Nanobody variants against a DUF4258 domain-containing protein

The starting design was a nanobody that sat against a helical patch and neighboring strands and loops of a DUF4258 domain-containing protein from Desulfitobacterium. All structures and binding outcomes here were predicted computationally, and none was measured experimentally.

Target sequence: MCDLGIEGRCQNPVECEKRRLIFKAQNEKMLELFGHTEFELFKRAFKEKGFDSLKKDPKRTHSADRAYERAISEAEIRSVFKNGDIVEYYQGNGIKKMLLWGFHYLGRKKYRPIHVVLKKEMTESMWEIATVYDPRSQPWLWNKEIYSERICFCKKRFL

Starting nanobody: QVQLVESGGGLVQAGGSLRLSCAASESLSSIYVVGWFRQAPGPEREFVATIHISSGVTYYRNSVKGRFTISRDNAKNTVYLQMNNMKPEDTAVYYCAAGALDREDKYQFKLYWGQGTQVTVSS

Here is the predicted structure of the unmutated complex.
Amino acid sequence: MCDLGIEGRCQNPVECEKRRLIFKAQNEKMLELFGHTEFELFKRAFKEKGFDSLKKDPKRTHSADRAYERAISEAEIRSVFKNGDIVEYYQGNGIKKMLLWGFHYLGRKKYRPIHVVLKKEMTESMWEIATVYDPRSQPWLWNKEIYSERICFCKKRFL
Amino acid sequence: QVQLVESGGGLVQAGGSLRLSCAASESLSSIYVVGWFRQAPGPEREFVATIHISSGVTYYRNSVKGRFTISRDNAKNTVYLQMNNMKPEDTAVYYCAAGALDREDKYQFKLYWGQGTQVTVSS
Repeated sequence: MCDLGIEGRCQNPVECEKRRLIFKAQNEKMLELFGHTEFELFKRAFKEKGFDSLKKDPKRTHSADRAYERAISEAEIRSVFKNGDIVEYYQGNGIKKMLLWGFHYLGRKKYRPIHVVLKKEMTESMWEIATVYDPRSQPWLWNKEIYSERICFCKKRFL
Repeated sequence: QVQLVESGGGLVQAGGSLRLSCAASESLSSIYVVGWFRQAPGPEREFVATIHISSGVTYYRNSVKGRFTISRDNAKNTVYLQMNNMKPEDTAVYYCAAGALDREDKYQFKLYWGQGTQVTVSS
């Protein structure tokens, strides 16, 4: 169930569930028509060129790139691109966005869930990493065991 | 805007094959994706398959993988759905849809729909 972190309870569960059903139907359509083929195309480019397939100089890019300071390594991002899945797809206002999800094996039966947000303008060929995070930092937003499905819809907009 | 015309529907026995065509009024080079959807008795259109036009990358509903193939012919501005080993549960009106830039708002993709073609699979 939705948990806003406000006393651990959703303030309007009926409206949140209505939004969830609408979002799920719309996102499924977006993934079916656009998202899955876009992610497959991205994976082909990444397999060929690695991080050179991404917009902006990887050596000078920000928190999501090679020198990520605090949370998510380049190896973890690479694992999401190679072995992960697309779970949300958005387009509008001239921009496309993908939410990617995967796990990174830590050893000893421990796994870390990782989200990567890619974005690009509709006229451009190359994706850019917009953000990378561990969804457990906001566990109330996601399905608990896997962190692949959004469960909080108290906000009207995402990504 | 983009106009789409489906053809190739009809009656087929279970185990048989049909090929649907979706002819576009514009060059496929101006279209980013084409998808096939179907509507059996019930309120919702069900996704079947999609093709990313420039790359040829495809995606299928799990229940049709291995039986259906989506393809394109850029010279004819046409996308095909080859349906093999058909089952009674494939009975539906099949629609094609194209994703292209909206002529009035170039920041948005718009879906353009065909009129549909009936497919009936008899036992």

Residues are numbered sequentially along each chain, without an antibody numbering scheme. Both the nanobody's framework and its three binding loops, CDR1 to CDR3, met the target. Framework Phe47 lay against target Glu32, while binder Phe37, Thr50 and Leu111 gathered around target Leu33. Val33 in CDR1 touched target Phe34, and Ser55, Val57 and Tyr59 in CDR2 rested on target Leu41, Thr37 and His36, respectively. In CDR3, Tyr107 met target Asn93 and Gly94, and Phe109 met target Gln91 and Met122. Each design was compared with the parent sequence, meaning the best one up to that point.

F109Y, in CDR3, was predicted to boost binding. The ring kept its contacts with target Gln91 and Met122 and now also reached Phe34 and Lys96. Tyrosine adds a hydroxyl to phenylalanine, which probably suited this mix of polar and nonpolar neighbors. The mutation was carried forward.

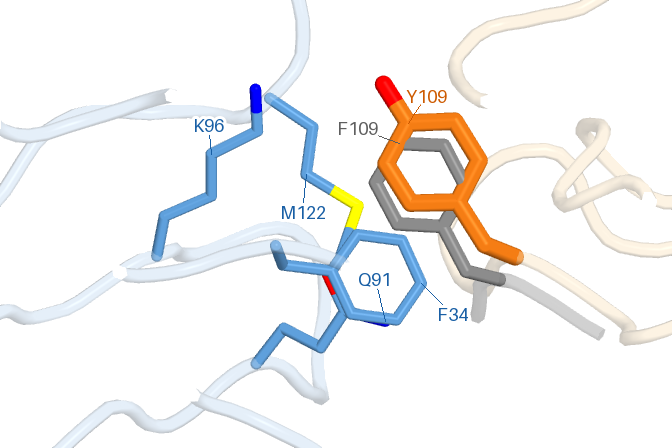
F109Y beside target Phe34, Gln91, Lys96 and Met122, with the old side chain in gray, the new one in orange and target residues in blue. Dashes in these pictures mark polar contacts in a single prediction; the text goes by what most predictions agree on, which may be fewer bonds.

S55V, in CDR2, was expected to hurt and was set aside. Serine and valine both lay against target Leu41, so the contacts did not explain the decline. A hydrophobic neighbor does not guarantee that a more hydrophobic side chain will be favored.

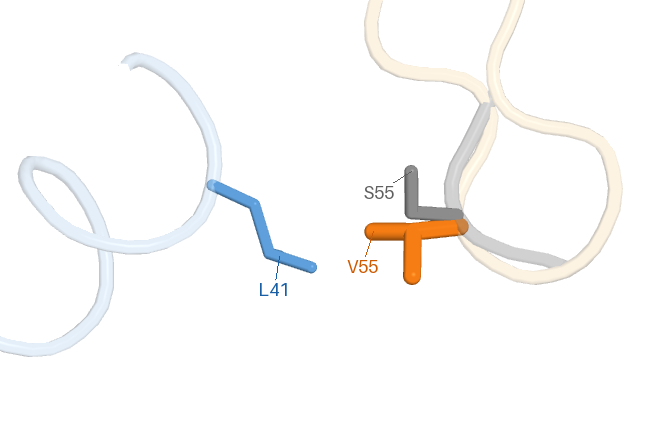
S55V beside target Leu41.

For T50N, also in CDR2, the predicted effect was strongly negative. In the parent sequence, threonine now only grazed target Glu32, Leu33 and Thr37, yet with asparagine the nanobody could not be placed reliably. Threonine's compact, branched shape may have fitted a space that the longer amide could not.

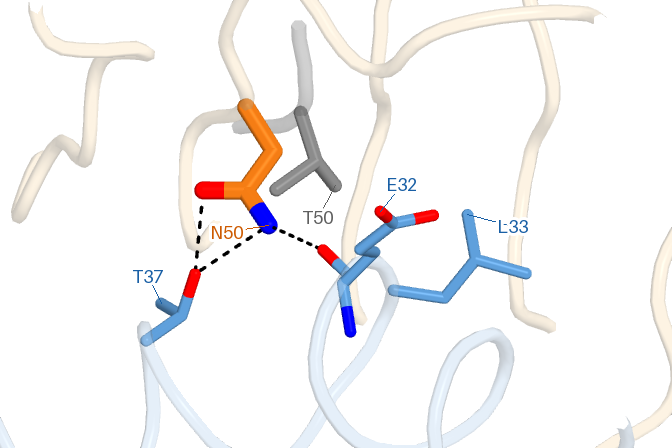
T50N with target Glu32, Leu33 and Thr37.

Y109K, in CDR3, was predicted to diminish binding sharply. Tyrosine had nestled among target Phe34, Gln91, Lys96 and Met122, whereas the lysine design had no dependable binding pose. Losing the broad ring and bringing a positive charge near target Lys96 were both plausible causes.

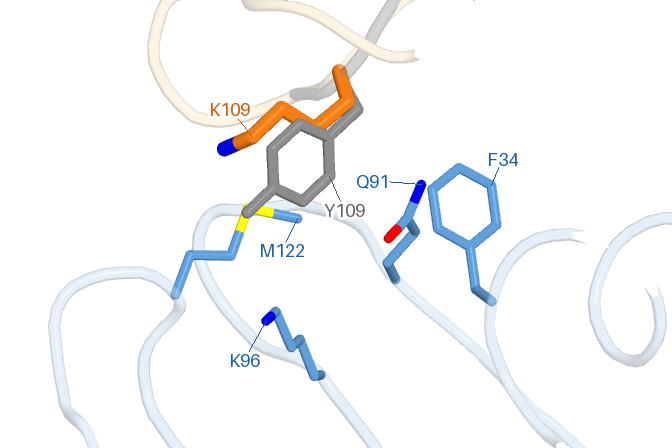
Y109K laid onto the earlier design's pose, with target Phe34, Gln91, Lys96 and Met122.

The design with V57Q in CDR2 was far inferior by the score. Valine had rested on Thr37, Glu40 and Leu41 of the target helix, and glutamine left the arrangement of the complex uncertain. A flexible, polar side chain was probably a poor substitute for a compact hydrophobic one.

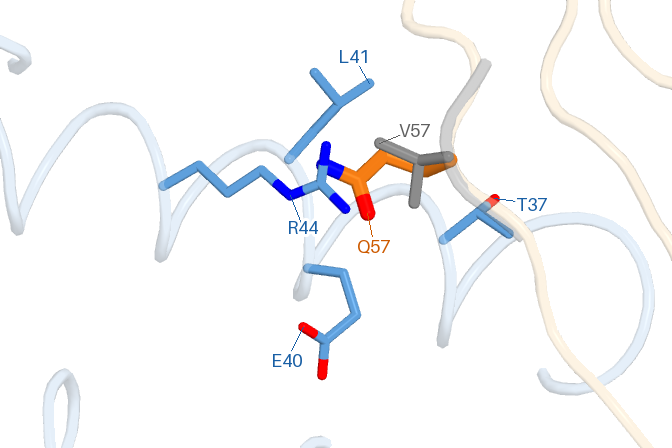
V57Q laid onto the earlier design's pose, with target Thr37, Glu40, Leu41 and Arg44.

Y107K, in CDR3, was expected to help. Both residues lay against target Asn93 and Gly94. In the parent sequence, tyrosine made a backbone-to-backbone hydrogen bond with Gly94, while lysine bonded this way with Asn93 as well. Because these bonds use main-chain atoms, the benefit may have come from how the loop settled rather than from charge. Lys107 joined Tyr109 in the parent sequence.

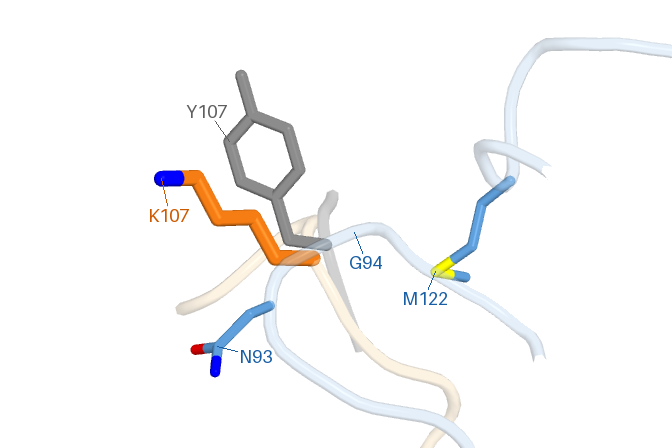
Y107K with target Asn93, Gly94 and Met122.

Next door in CDR3, Q108L had a strongly negative predicted effect. Glutamine had only brushed target Met122, and leucine made no consistent target contact. Elsewhere, binder Tyr32 lost its hydrogen bonds to target Glu38 and Lys96, and binder His52 lost contact with target Leu41. Gln108 may therefore have supported the shape of the binding loops, and it was retained.

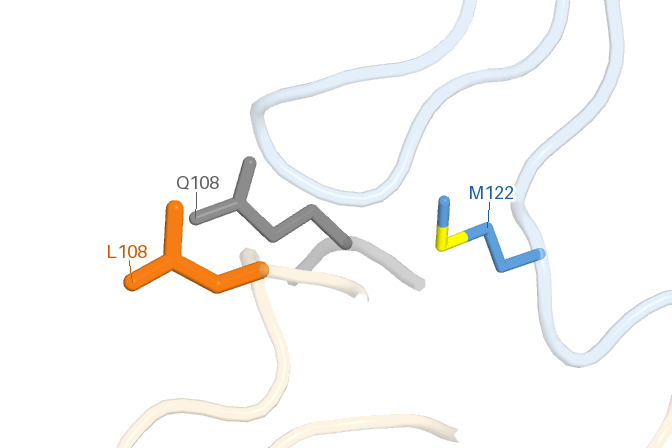
Q108L beside target Met122.

V57Y, in CDR2, was expected to hurt badly. Valine's fit against target Thr37, Glu40 and Leu41 gave way to a complex that could not be modelled with confidence. The aromatic ring was probably too bulky to sit against this helix.

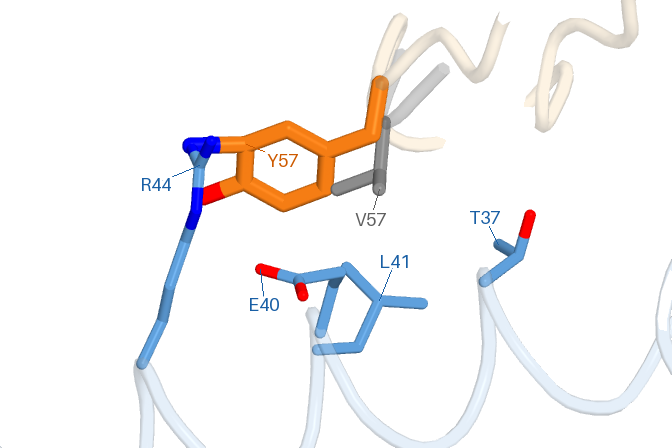
V57Y with target Thr37, Glu40, Leu41 and Arg44.

Y59K, in CDR2, gave a design far inferior by the score. Lysine still touched target His36, as tyrosine had, and binder Leu111 gained contact with target Phe34. However, binder Tyr32 lost its hydrogen bond to target Lys96, binder Thr50 lost the one it had by then with the backbone of target Leu33, and binder Ser55 left target Leu41. A flat ring against His36 may have helped seat the wider interface.

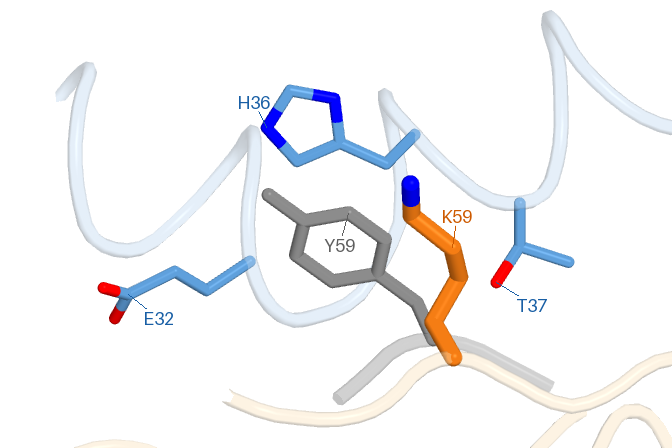
Y59K with target Glu32, His36 and Thr37.

V57I, in CDR2, left predicted binding about the same. Isoleucine kept valine's contacts with target Thr37, Glu40 and Leu41 and reached Arg44, but binder His52 and Ser55 both lost touch with Leu41. These changes may have offset each other. Set beside glutamine and tyrosine, the result suggested a preference for modest, branched hydrophobic side chains. Valine stayed.

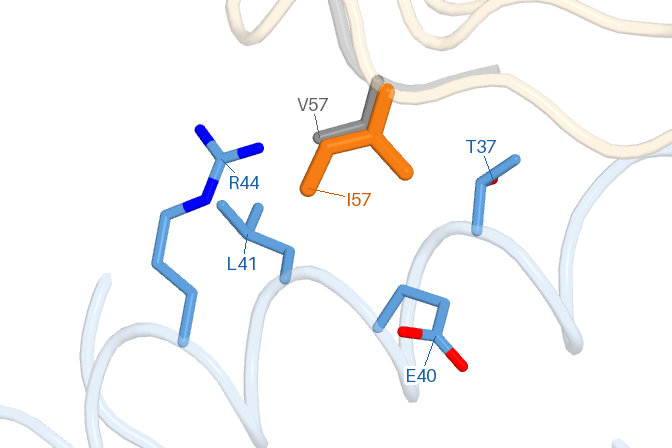
V57I with target Thr37, Glu40, Leu41 and Arg44.

The predicted effect of Y59F, in CDR2, was roughly neutral. Phenylalanine leaned on target His36 just as tyrosine did. Together with the lysine design, this implied that the ring mattered and the hydroxyl was dispensable. The parent sequence kept tyrosine.

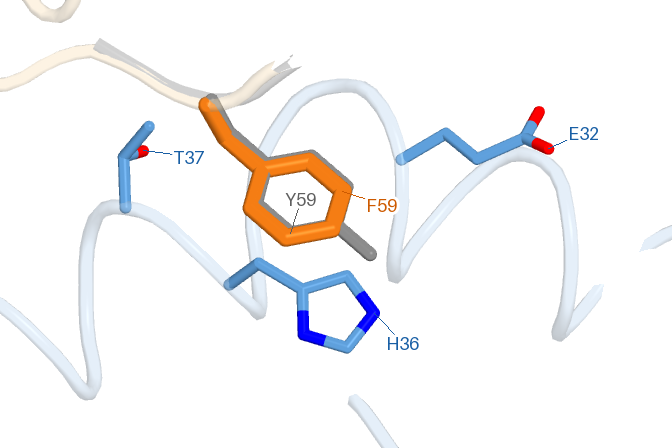
Y59F with target Glu32, His36 and Thr37.

V33M, in CDR1, was predicted to diminish binding and was not kept. Valine had sat against target Phe34, but methionine only skimmed Leu33 and Phe34, and binder Thr50 lost its hydrogen bond to the Leu33 backbone. The longer side chain apparently fitted less snugly and disturbed its surroundings.

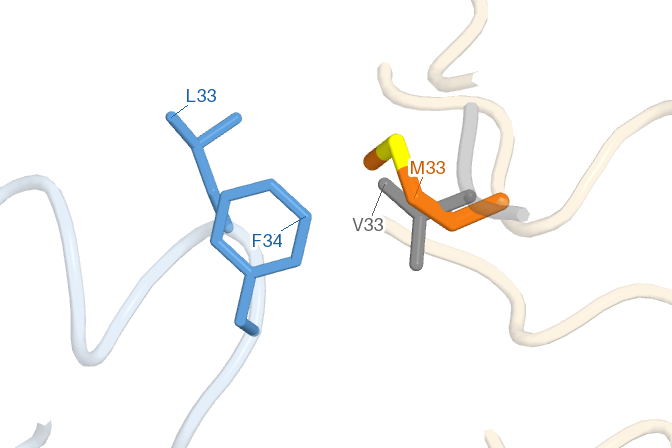
V33M with target Leu33 and Phe34.

The design carrying L111I in CDR3 was superior by the score. Leucine had contacted target Leu33, while isoleucine covered Phe34 too. Binder Tyr109 also gained a hydrogen bond to target Lys96, although binder Phe37 lost contact with Leu33. Moving the branch point closer to the backbone seemed to suit this hydrophobic patch, and the mutation entered the parent sequence.

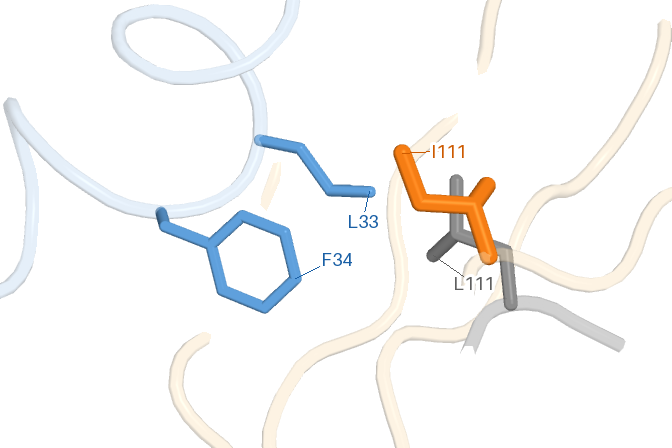
L111I with target Leu33 and Phe34.

At the same position, I111V was expected to make little difference. Valine maintained the contacts with target Leu33 and Phe34, suggesting that the early branch it shares with isoleucine mattered more than length. Isoleucine remained.

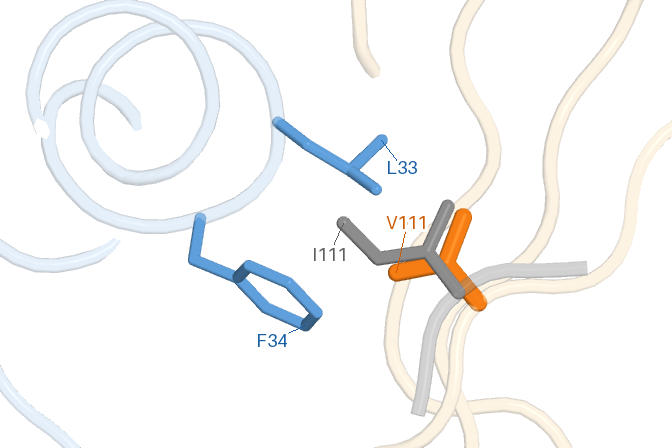
I111V with target Leu33 and Phe34.

A97V, at the base of CDR3, was about level with the parent sequence by the score. Alanine had scarcely reached target Leu33, whereas valine pressed against it, and binder Leu101 gained contact with target Met122. The added contacts brought no clear predicted benefit, for reasons that were not evident, and alanine stayed.

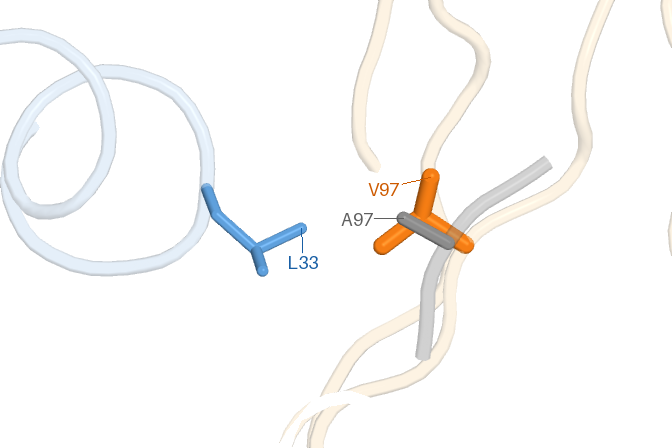
A97V beside target Leu33.

The best design overall combined F109Y, Y107K and L111I. It was far superior to the start by the score, and its interface was predicted with confidence.

Final nanobody: QVQLVESGGGLVQAGGSLRLSCAASESLSSIYVVGWFRQAPGPEREFVATIHISSGVTYYRNSVKGRFTISRDNAKNTVYLQMNNMKPEDTAVYYCAAGALDREDKKQYKIYWGQGTQVTVSS

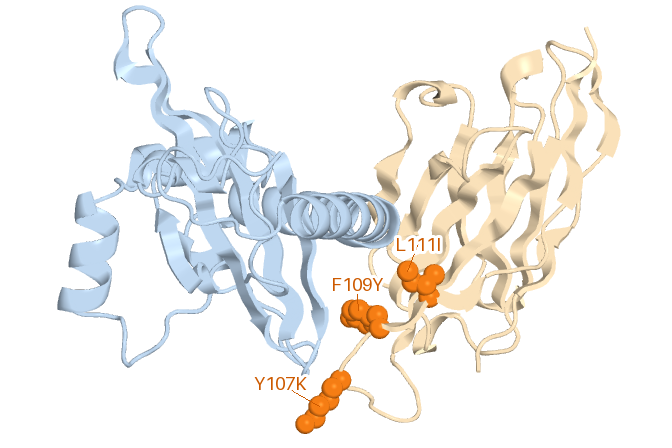
The whole final complex, with the target in pale blue, the binder in pale orange and the side chains that differ from the start as orange spheres.

For this target, the predictions favored covering Leu33 and Phe34 with hydrophobic side chains that branch near the backbone: valine over methionine at binder position 33, and isoleucine or valine over leucine at 111. Along the target helix, they favored valine or isoleucine at binder position 57 and an aromatic ring at 59, facing target His36. Across the target's strands and loops, they favored tyrosine at binder position 109, offering both a ring and a hydrogen bond, and lysine at 107, pairing its backbone with target Asn93 and Gly94.

The predictions also favored preserving the hydrogen bonds from binder Tyr32 to target Glu38 and Lys96, and from binder Thr50 to the backbone of target Leu33. In the binder, they argued against lysine at 59 or 109, glutamine or tyrosine at 57, asparagine at 50, and hydrophobic replacements such as valine at 55 or leucine at 108, even where the original residue hardly touched the target.